# Fitting a Minibinder to an Archaeal Response Regulator Domain

Let's begin with a phenylalanine. It sits in a loop, just after a lysine and a proline, on our target, a response regulatory domain-containing protein from Archaea.

Here is the target: MTDEKKTILVVDDEPDIVALTSKFLKLGDFNTITCSNGKEALKIIEERHDEIALILLDIMMPGKSGWEILEEIKSNEEYNDIYVILFTVKSFNEDIQKGKKLGADGYLTKPFSGKDLLKYVEKVLGEK

And here is our starting minibinder, 63 residues long: MSKDEIRFYFLVTKLKKNIKKMDPDELFYYLYDILKLARRIGSDKAKKLARELKEKVLRKLSQ

That phenylalanine is the target's Phe112, our landmark. Each step makes one or more substitutions in the parent sequence, meaning the best binder so far. Whenever I call binding stronger or weaker, the judgment rests on a computed assessment of predicted structures, with nothing measured.

## The binder's second helix

We start with p.Tyr29Phe, and predicted affinity holds about level. This removes a hydroxyl from an aromatic ring in the second helix. Neither the starting binder nor the variant can be placed reliably on the target, so we have no contacts to compare. The parent sequence stays.

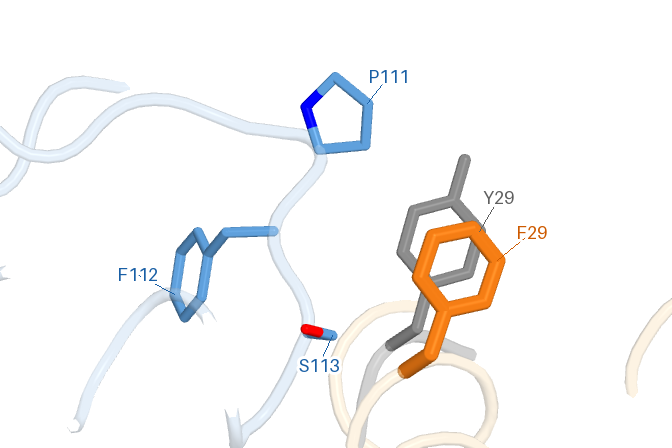
The substitution p.Tyr29Phe, with the old side chain in gray, the new one in orange, and target Pro111, Phe112 and Ser113 in blue. The close-ups each come from a single predicted structure, whose polar contacts are dashed; the description keeps to bonds found in a majority of the models.

Next comes p.Leu35Tyr, and predicted affinity falls. A branched hydrocarbon on the same helix becomes a larger ring with a polar tip. Bulk could be the trouble, but the binder's placement is still uncertain, so that is a guess. We keep the leucine.

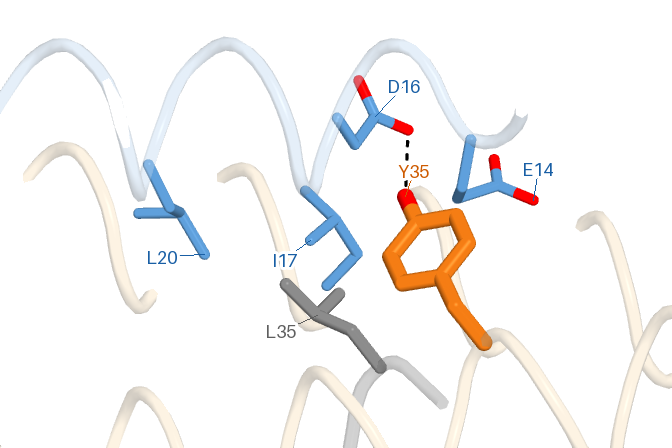
The substitution p.Leu35Tyr beside target Glu14, Asp16, Ile17 and Leu20.

Pair p.Tyr29Ser with p.Leu35Lys, and predicted affinity falls again. The helix gives up a ring and trades a leucine for a charge, perhaps losing useful hydrophobic surface. Without a dependable structure, contacts cannot tell us, and neither substitution is kept.

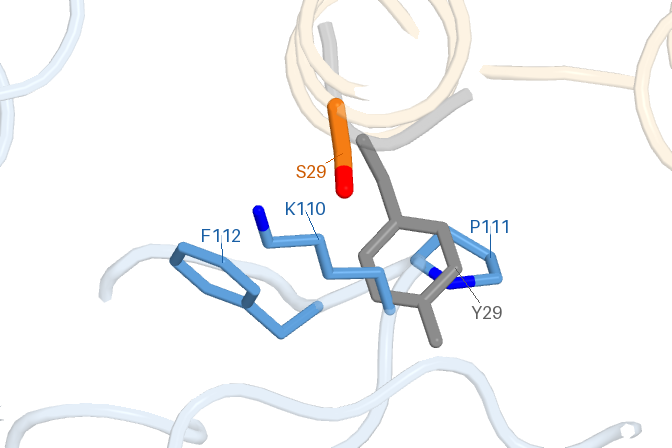
The substitution p.Tyr29Ser near target Lys110, Pro111 and Phe112, with the old binder superimposed on the new pose.

With p.Leu31Val and p.Asp33Asn together, predicted affinity rises. We now have a well-defined complex. The binder's Val31 rests against target Leu20, while its Asn33 makes no consistent contact. A shorter side chain may let the helix settle closer, or removing a negative charge may help near a site with several acidic residues. This step cannot separate those ideas, and both substitutions enter the parent sequence.

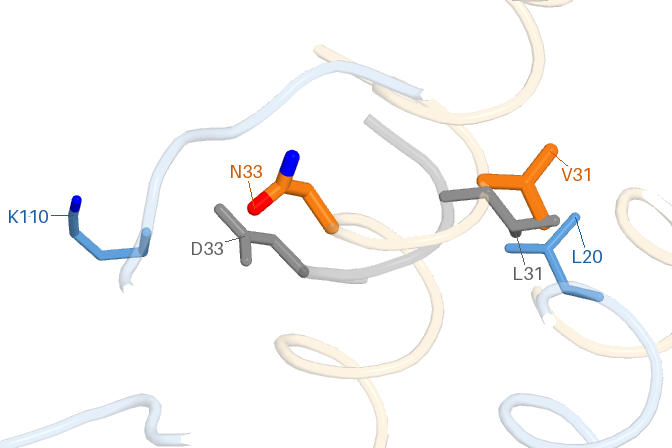
The substitutions p.Leu31Val and p.Asp33Asn with target Leu20 and Lys110.

## Along the target helix from Asp16 to Leu27

Move to the binder's third helix for p.Lys54Glu, where predicted affinity falls sharply. Lys54 lies against target Asp16 and forms a salt bridge with it. Glutamate would turn that attraction into repulsion between carboxylates, a likely reason the variant has no reliable placement. The lysine stays.

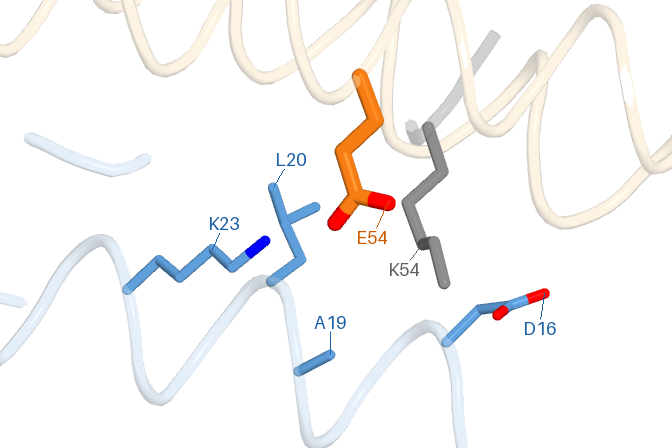
The substitution p.Lys54Glu alongside target Asp16, Ala19, Leu20 and Lys23.

Combining p.Phe28Leu and p.Leu61Tyr brings a large fall in predicted affinity. In the parent sequence, Phe28 on the second helix nestles among target Leu20, Phe24, Phe112, Ser113, Gly114 and Leu117. Leu61, on the third, meets target Lys23 and Leu27. After the substitutions, the complex is poorly defined. Leucine may underfill the ring's pocket, tyrosine may crowd its neighbours, or both may happen. We discard the pair.

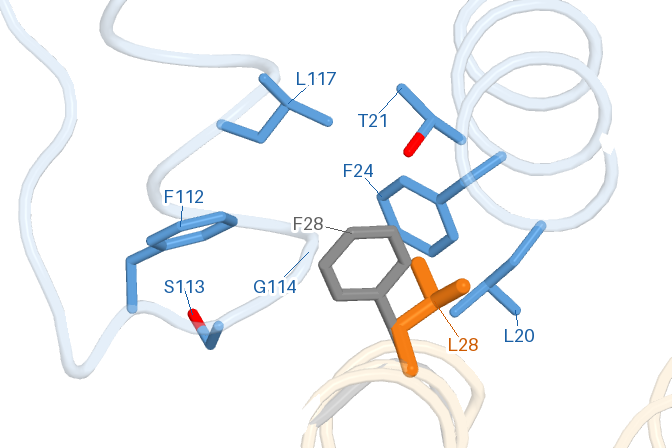
The substitution p.Phe28Leu among target Leu20, Phe24, Phe112 and Leu117, with the variant superimposed on the earlier pose.

Now take p.Leu58Met: predicted affinity rises. Leucine at this third-helix position touches target Leu20 and Lys23, and methionine keeps both while reaching Ala19 as well. Being longer, unbranched and flexible, it plausibly follows the surface of the target helix more closely. Remember that even a lysine offers a hydrocarbon stem to lean on. Met58 carries forward.

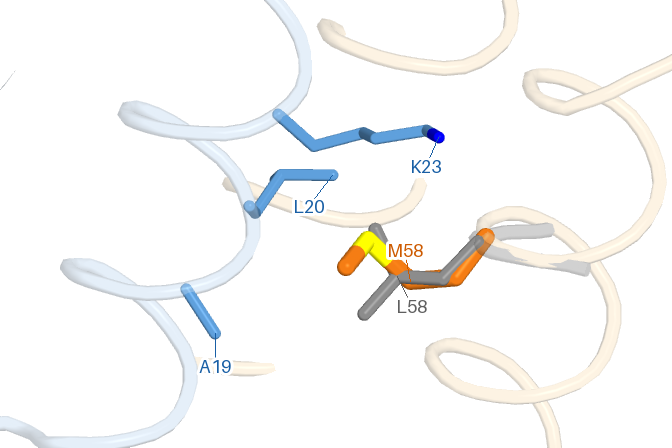
The substitution p.Leu58Met with target Ala19, Leu20 and Lys23.

## Around the target's Phe112 loop

Our next step joins p.Asn18Tyr to p.Tyr29Phe, and predicted affinity falls. Position 18, on the binder's first helix, has no lasting contact with the target in either form. At position 29, tyrosine only grazes target Phe112, whereas phenylalanine sits against Pro111. These contacts do not explain the loss. Although p.Tyr29Phe makes little difference in the starting binder, that is a different background, so we cannot simply blame position 18. Neither change is kept.

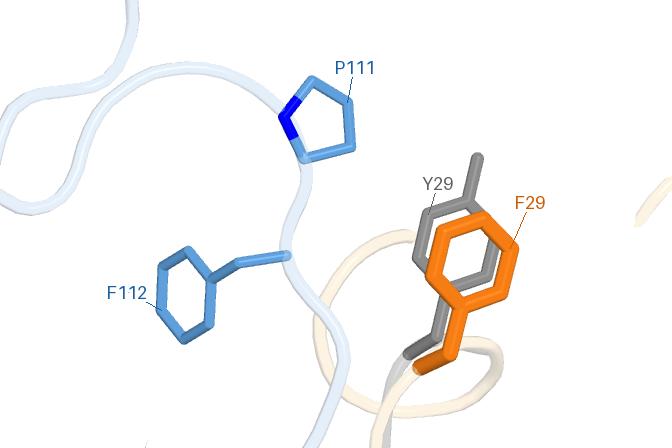
The substitution p.Tyr29Phe next to target Pro111 and Phe112.

Add a hydroxyl with p.Phe28Tyr, and predicted affinity rises. The ring keeps its contacts with target Leu20, Phe24, Phe112 and Gly114. Compared with the current parent sequence, it lets go of Ser113, picks up Thr21 and Leu117, and forms a hydrogen bond to Thr21. Burying a hydroxyl is costly unless it finds a partner, and this threonine appears to provide one. Nearby, the binder's Asp25 now meets target Gly114, with a hydrogen bond between their backbones. Tyr28 joins the parent sequence.

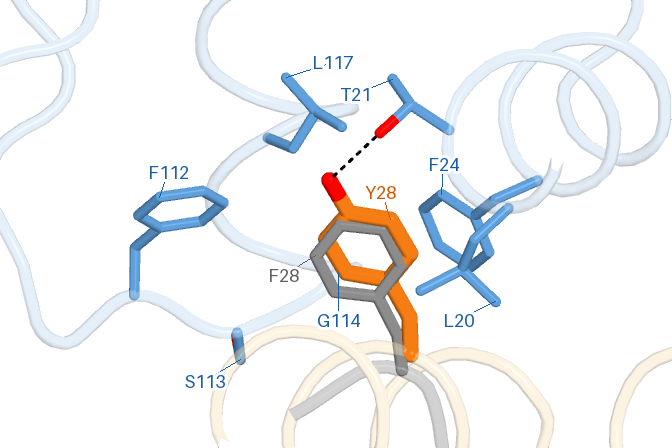
The substitution p.Phe28Tyr surrounded by target Leu20, Thr21, Phe24, Phe112 and Leu117.

At the same position, p.Tyr28Arg makes predicted affinity fall steeply. Where tyrosine supplies both hydrophobic packing and the bond to target Thr21, arginine leaves us with no trustworthy arrangement. It can donate hydrogen bonds too, but it would bring a charge into a largely nonpolar pocket, which probably costs far more than it returns. We retain Tyr28.

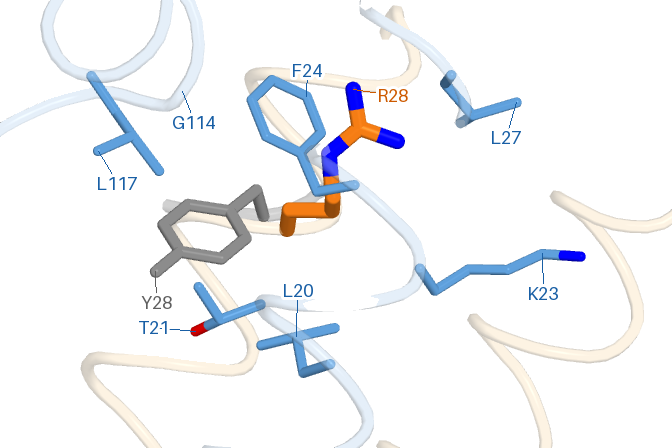
The substitution p.Tyr28Arg near target Leu20, Thr21, Phe24 and Leu117, with the variant overlaid on the earlier pose.

About a turn earlier on that helix, p.Asp25Ser gives a rise in predicted affinity. Aspartate already touches target Gly114 and Lys115 and makes the backbone hydrogen bond to Gly114. Serine preserves all this and adds hydrogen bonding to the backbone of both residues. You might expect an aspartate to be ideal beside a lysine, but no salt bridge is modelled between them. A small hydroxyl seems better suited to the main chain here, and Ser25 is carried forward.

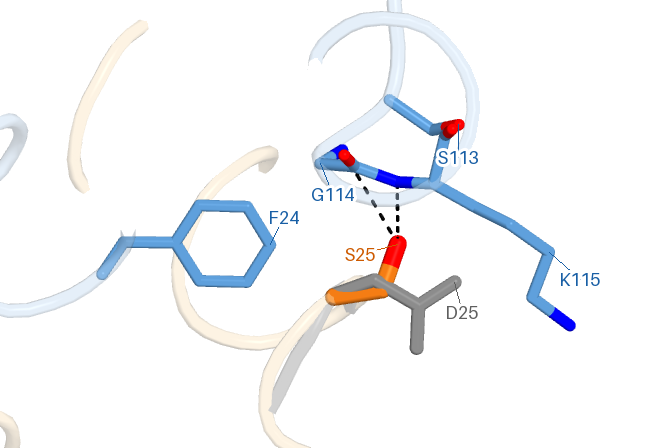
The substitution p.Asp25Ser with target Phe24, Ser113, Gly114 and Lys115.

What about p.Tyr32Lys? Predicted affinity falls a long way. Tyr32, on the second helix, lies against target Ile17 and Phe112, and lysine touches the same residues, so the partners alone do not explain it. Presumably a thin, flexible, charged chain is a poor replacement for a broad ring on this hydrophobic surface. Tyrosine stays.

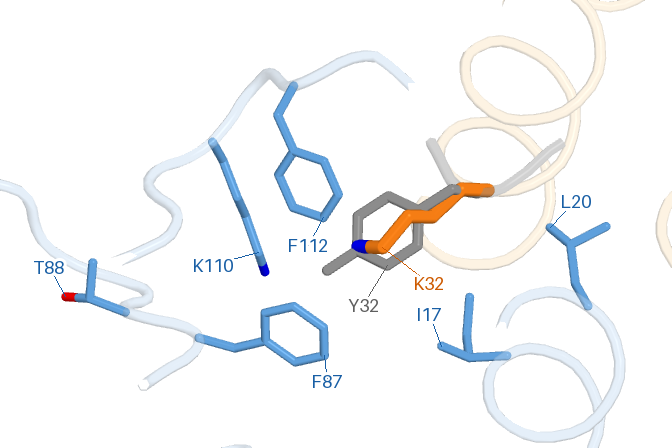
The substitution p.Tyr32Lys amid target Ile17, Phe87, Lys110 and Phe112.

When p.Ser25Arg arrives with p.Lys54Arg, predicted affinity falls heavily. The parent sequence has Ser25 bonded to the backbone of target Gly114 and Lys115, and Lys54 paired with target Asp16; the variant has no settled position. Arginine at 25 may be too bulky, and it puts a positive charge near Lys115. The change at 54 preserves charge and looks milder, but it is not tested alone. Both are dropped.

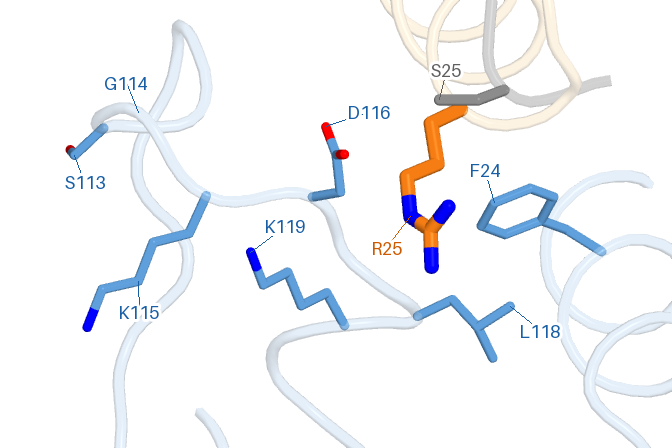
The substitution p.Ser25Arg near target Phe24, Ser113, Gly114, Lys115 and Asp116.

## The binder's third helix

With p.Arg51His, predicted affinity is essentially unchanged. Arginine forms a salt bridge with target Asp16, while histidine rests against that aspartate and hydrogen-bonds to it. One polar interaction apparently stands in for the other. With no gain, the parent sequence keeps Arg51.

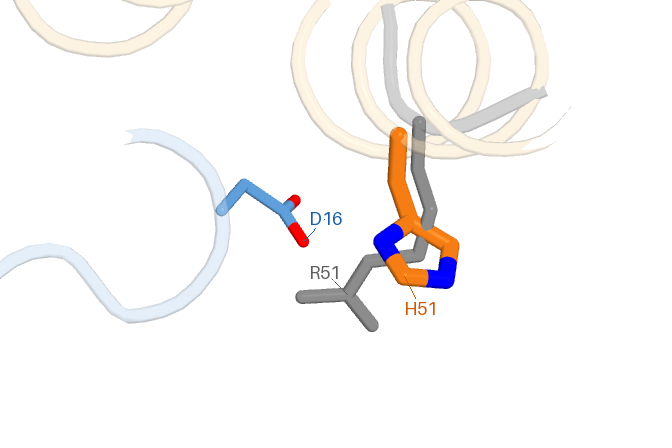
The substitution p.Arg51His facing target Asp16.

Further along, we try p.Leu61Ile, and predicted affinity falls. Both isomers touch target Lys23 and Leu27, so the contacts offer no explanation. Isoleucine branches closer to the backbone and is generally less comfortable in a helix, which might matter. Leu61 remains.

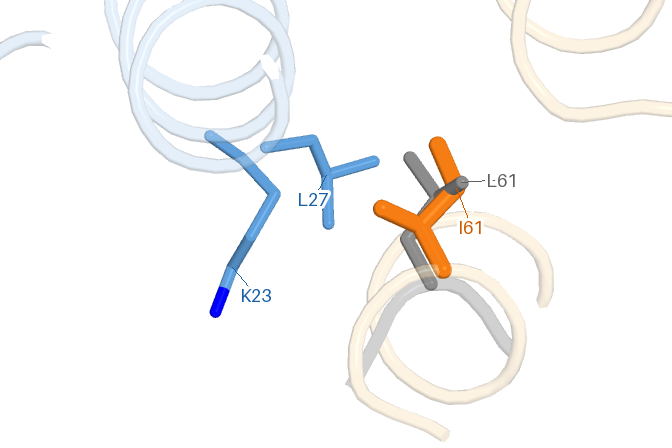
The substitution p.Leu61Ile beside target Lys23 and Leu27.

## Around the target's Asp12 and Asp58

Reverse a charge on the second helix with p.Lys36Asp, and predicted affinity rises. Lysine forms a salt bridge with target Asp12 and touches Ile17. Aspartate instead sits against target Lys110 and pairs with its charge, despite coming close to the negative Asp58.

The effects spread along the helix. The binder's Tyr29 and Asn33 gain contact with target Pro111, and its Tyr32 with Lys110, while its Arg39 loses a salt bridge to target Glu14. My reading is that closer seating against the Phe112 loop outweighs the lost pairings and the nearby like charge. We keep Asp36.

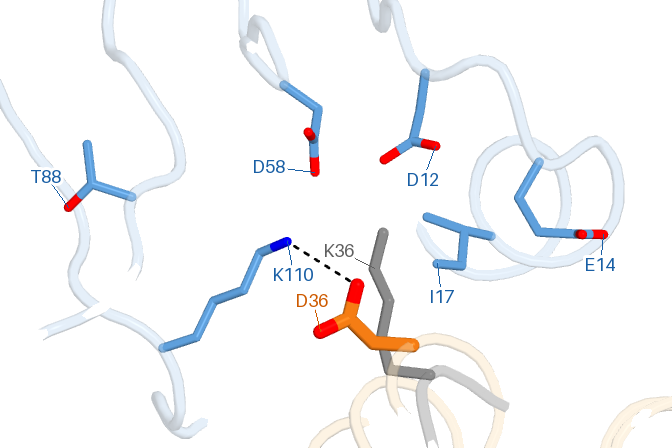
The substitution p.Lys36Asp with target Asp12, Glu14, Ile17, Asp58 and Lys110.

## The whole interface

That gives us the best design overall: MSKDEIRFYFLVTKLKKNIKKMDPSELYYYVYNILDLARRIGSDKAKKLARELKEKVMRKLSQ

It carries p.Asp25Ser, p.Phe28Tyr, p.Leu31Val, p.Asp33Asn, p.Lys36Asp and p.Leu58Met. Its predicted affinity is far above that of the starting binder, and its interface is modelled with confidence.

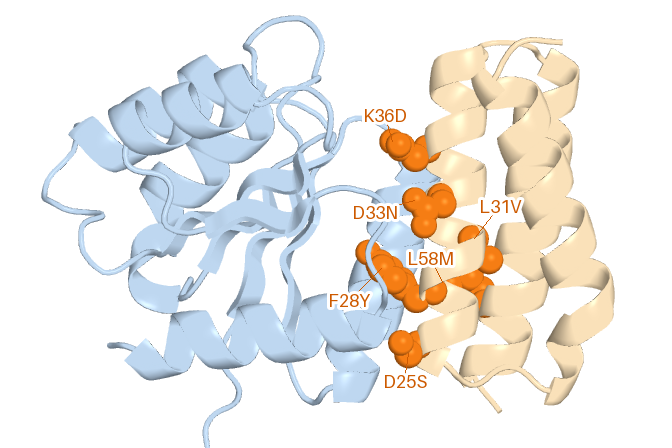
The final complex, with the target in pale blue, the binder in pale orange, and side chains that differ from the start as orange spheres.

So what does this target want? At the centre, the predictions favor aromatic rings: a tyrosine at binder position 28 that fills the pocket beside target Phe112 and bonds to Thr21, and another at 32 covering target Ile17, Phe87, Lys110 and Phe112. They also favor a small serine at 25, against the backbone of target Gly114 and Lys115. Hydrophobic Val31, Leu35, Met58 and Leu61 on the binder line the target helix, while Tyr29 and Asn33 meet target Pro111, though Val31 and Asn33 are only ever tested as a pair.

Around the edge, the predictions favor charges matched to their immediate partners. The binder's Lys54 and Arg51 face target Asp16, with histidine serving about as well at 51. Its Asp36 pairs with target Lys110, and its Arg39, never varied, reaches target Asp12, Asp13 and Asp58.

They argue against positive side chains in place of the rings at binder positions 28 and 32, a negative charge at 54, tyrosine at 35, and even the modest swap to isoleucine at 61.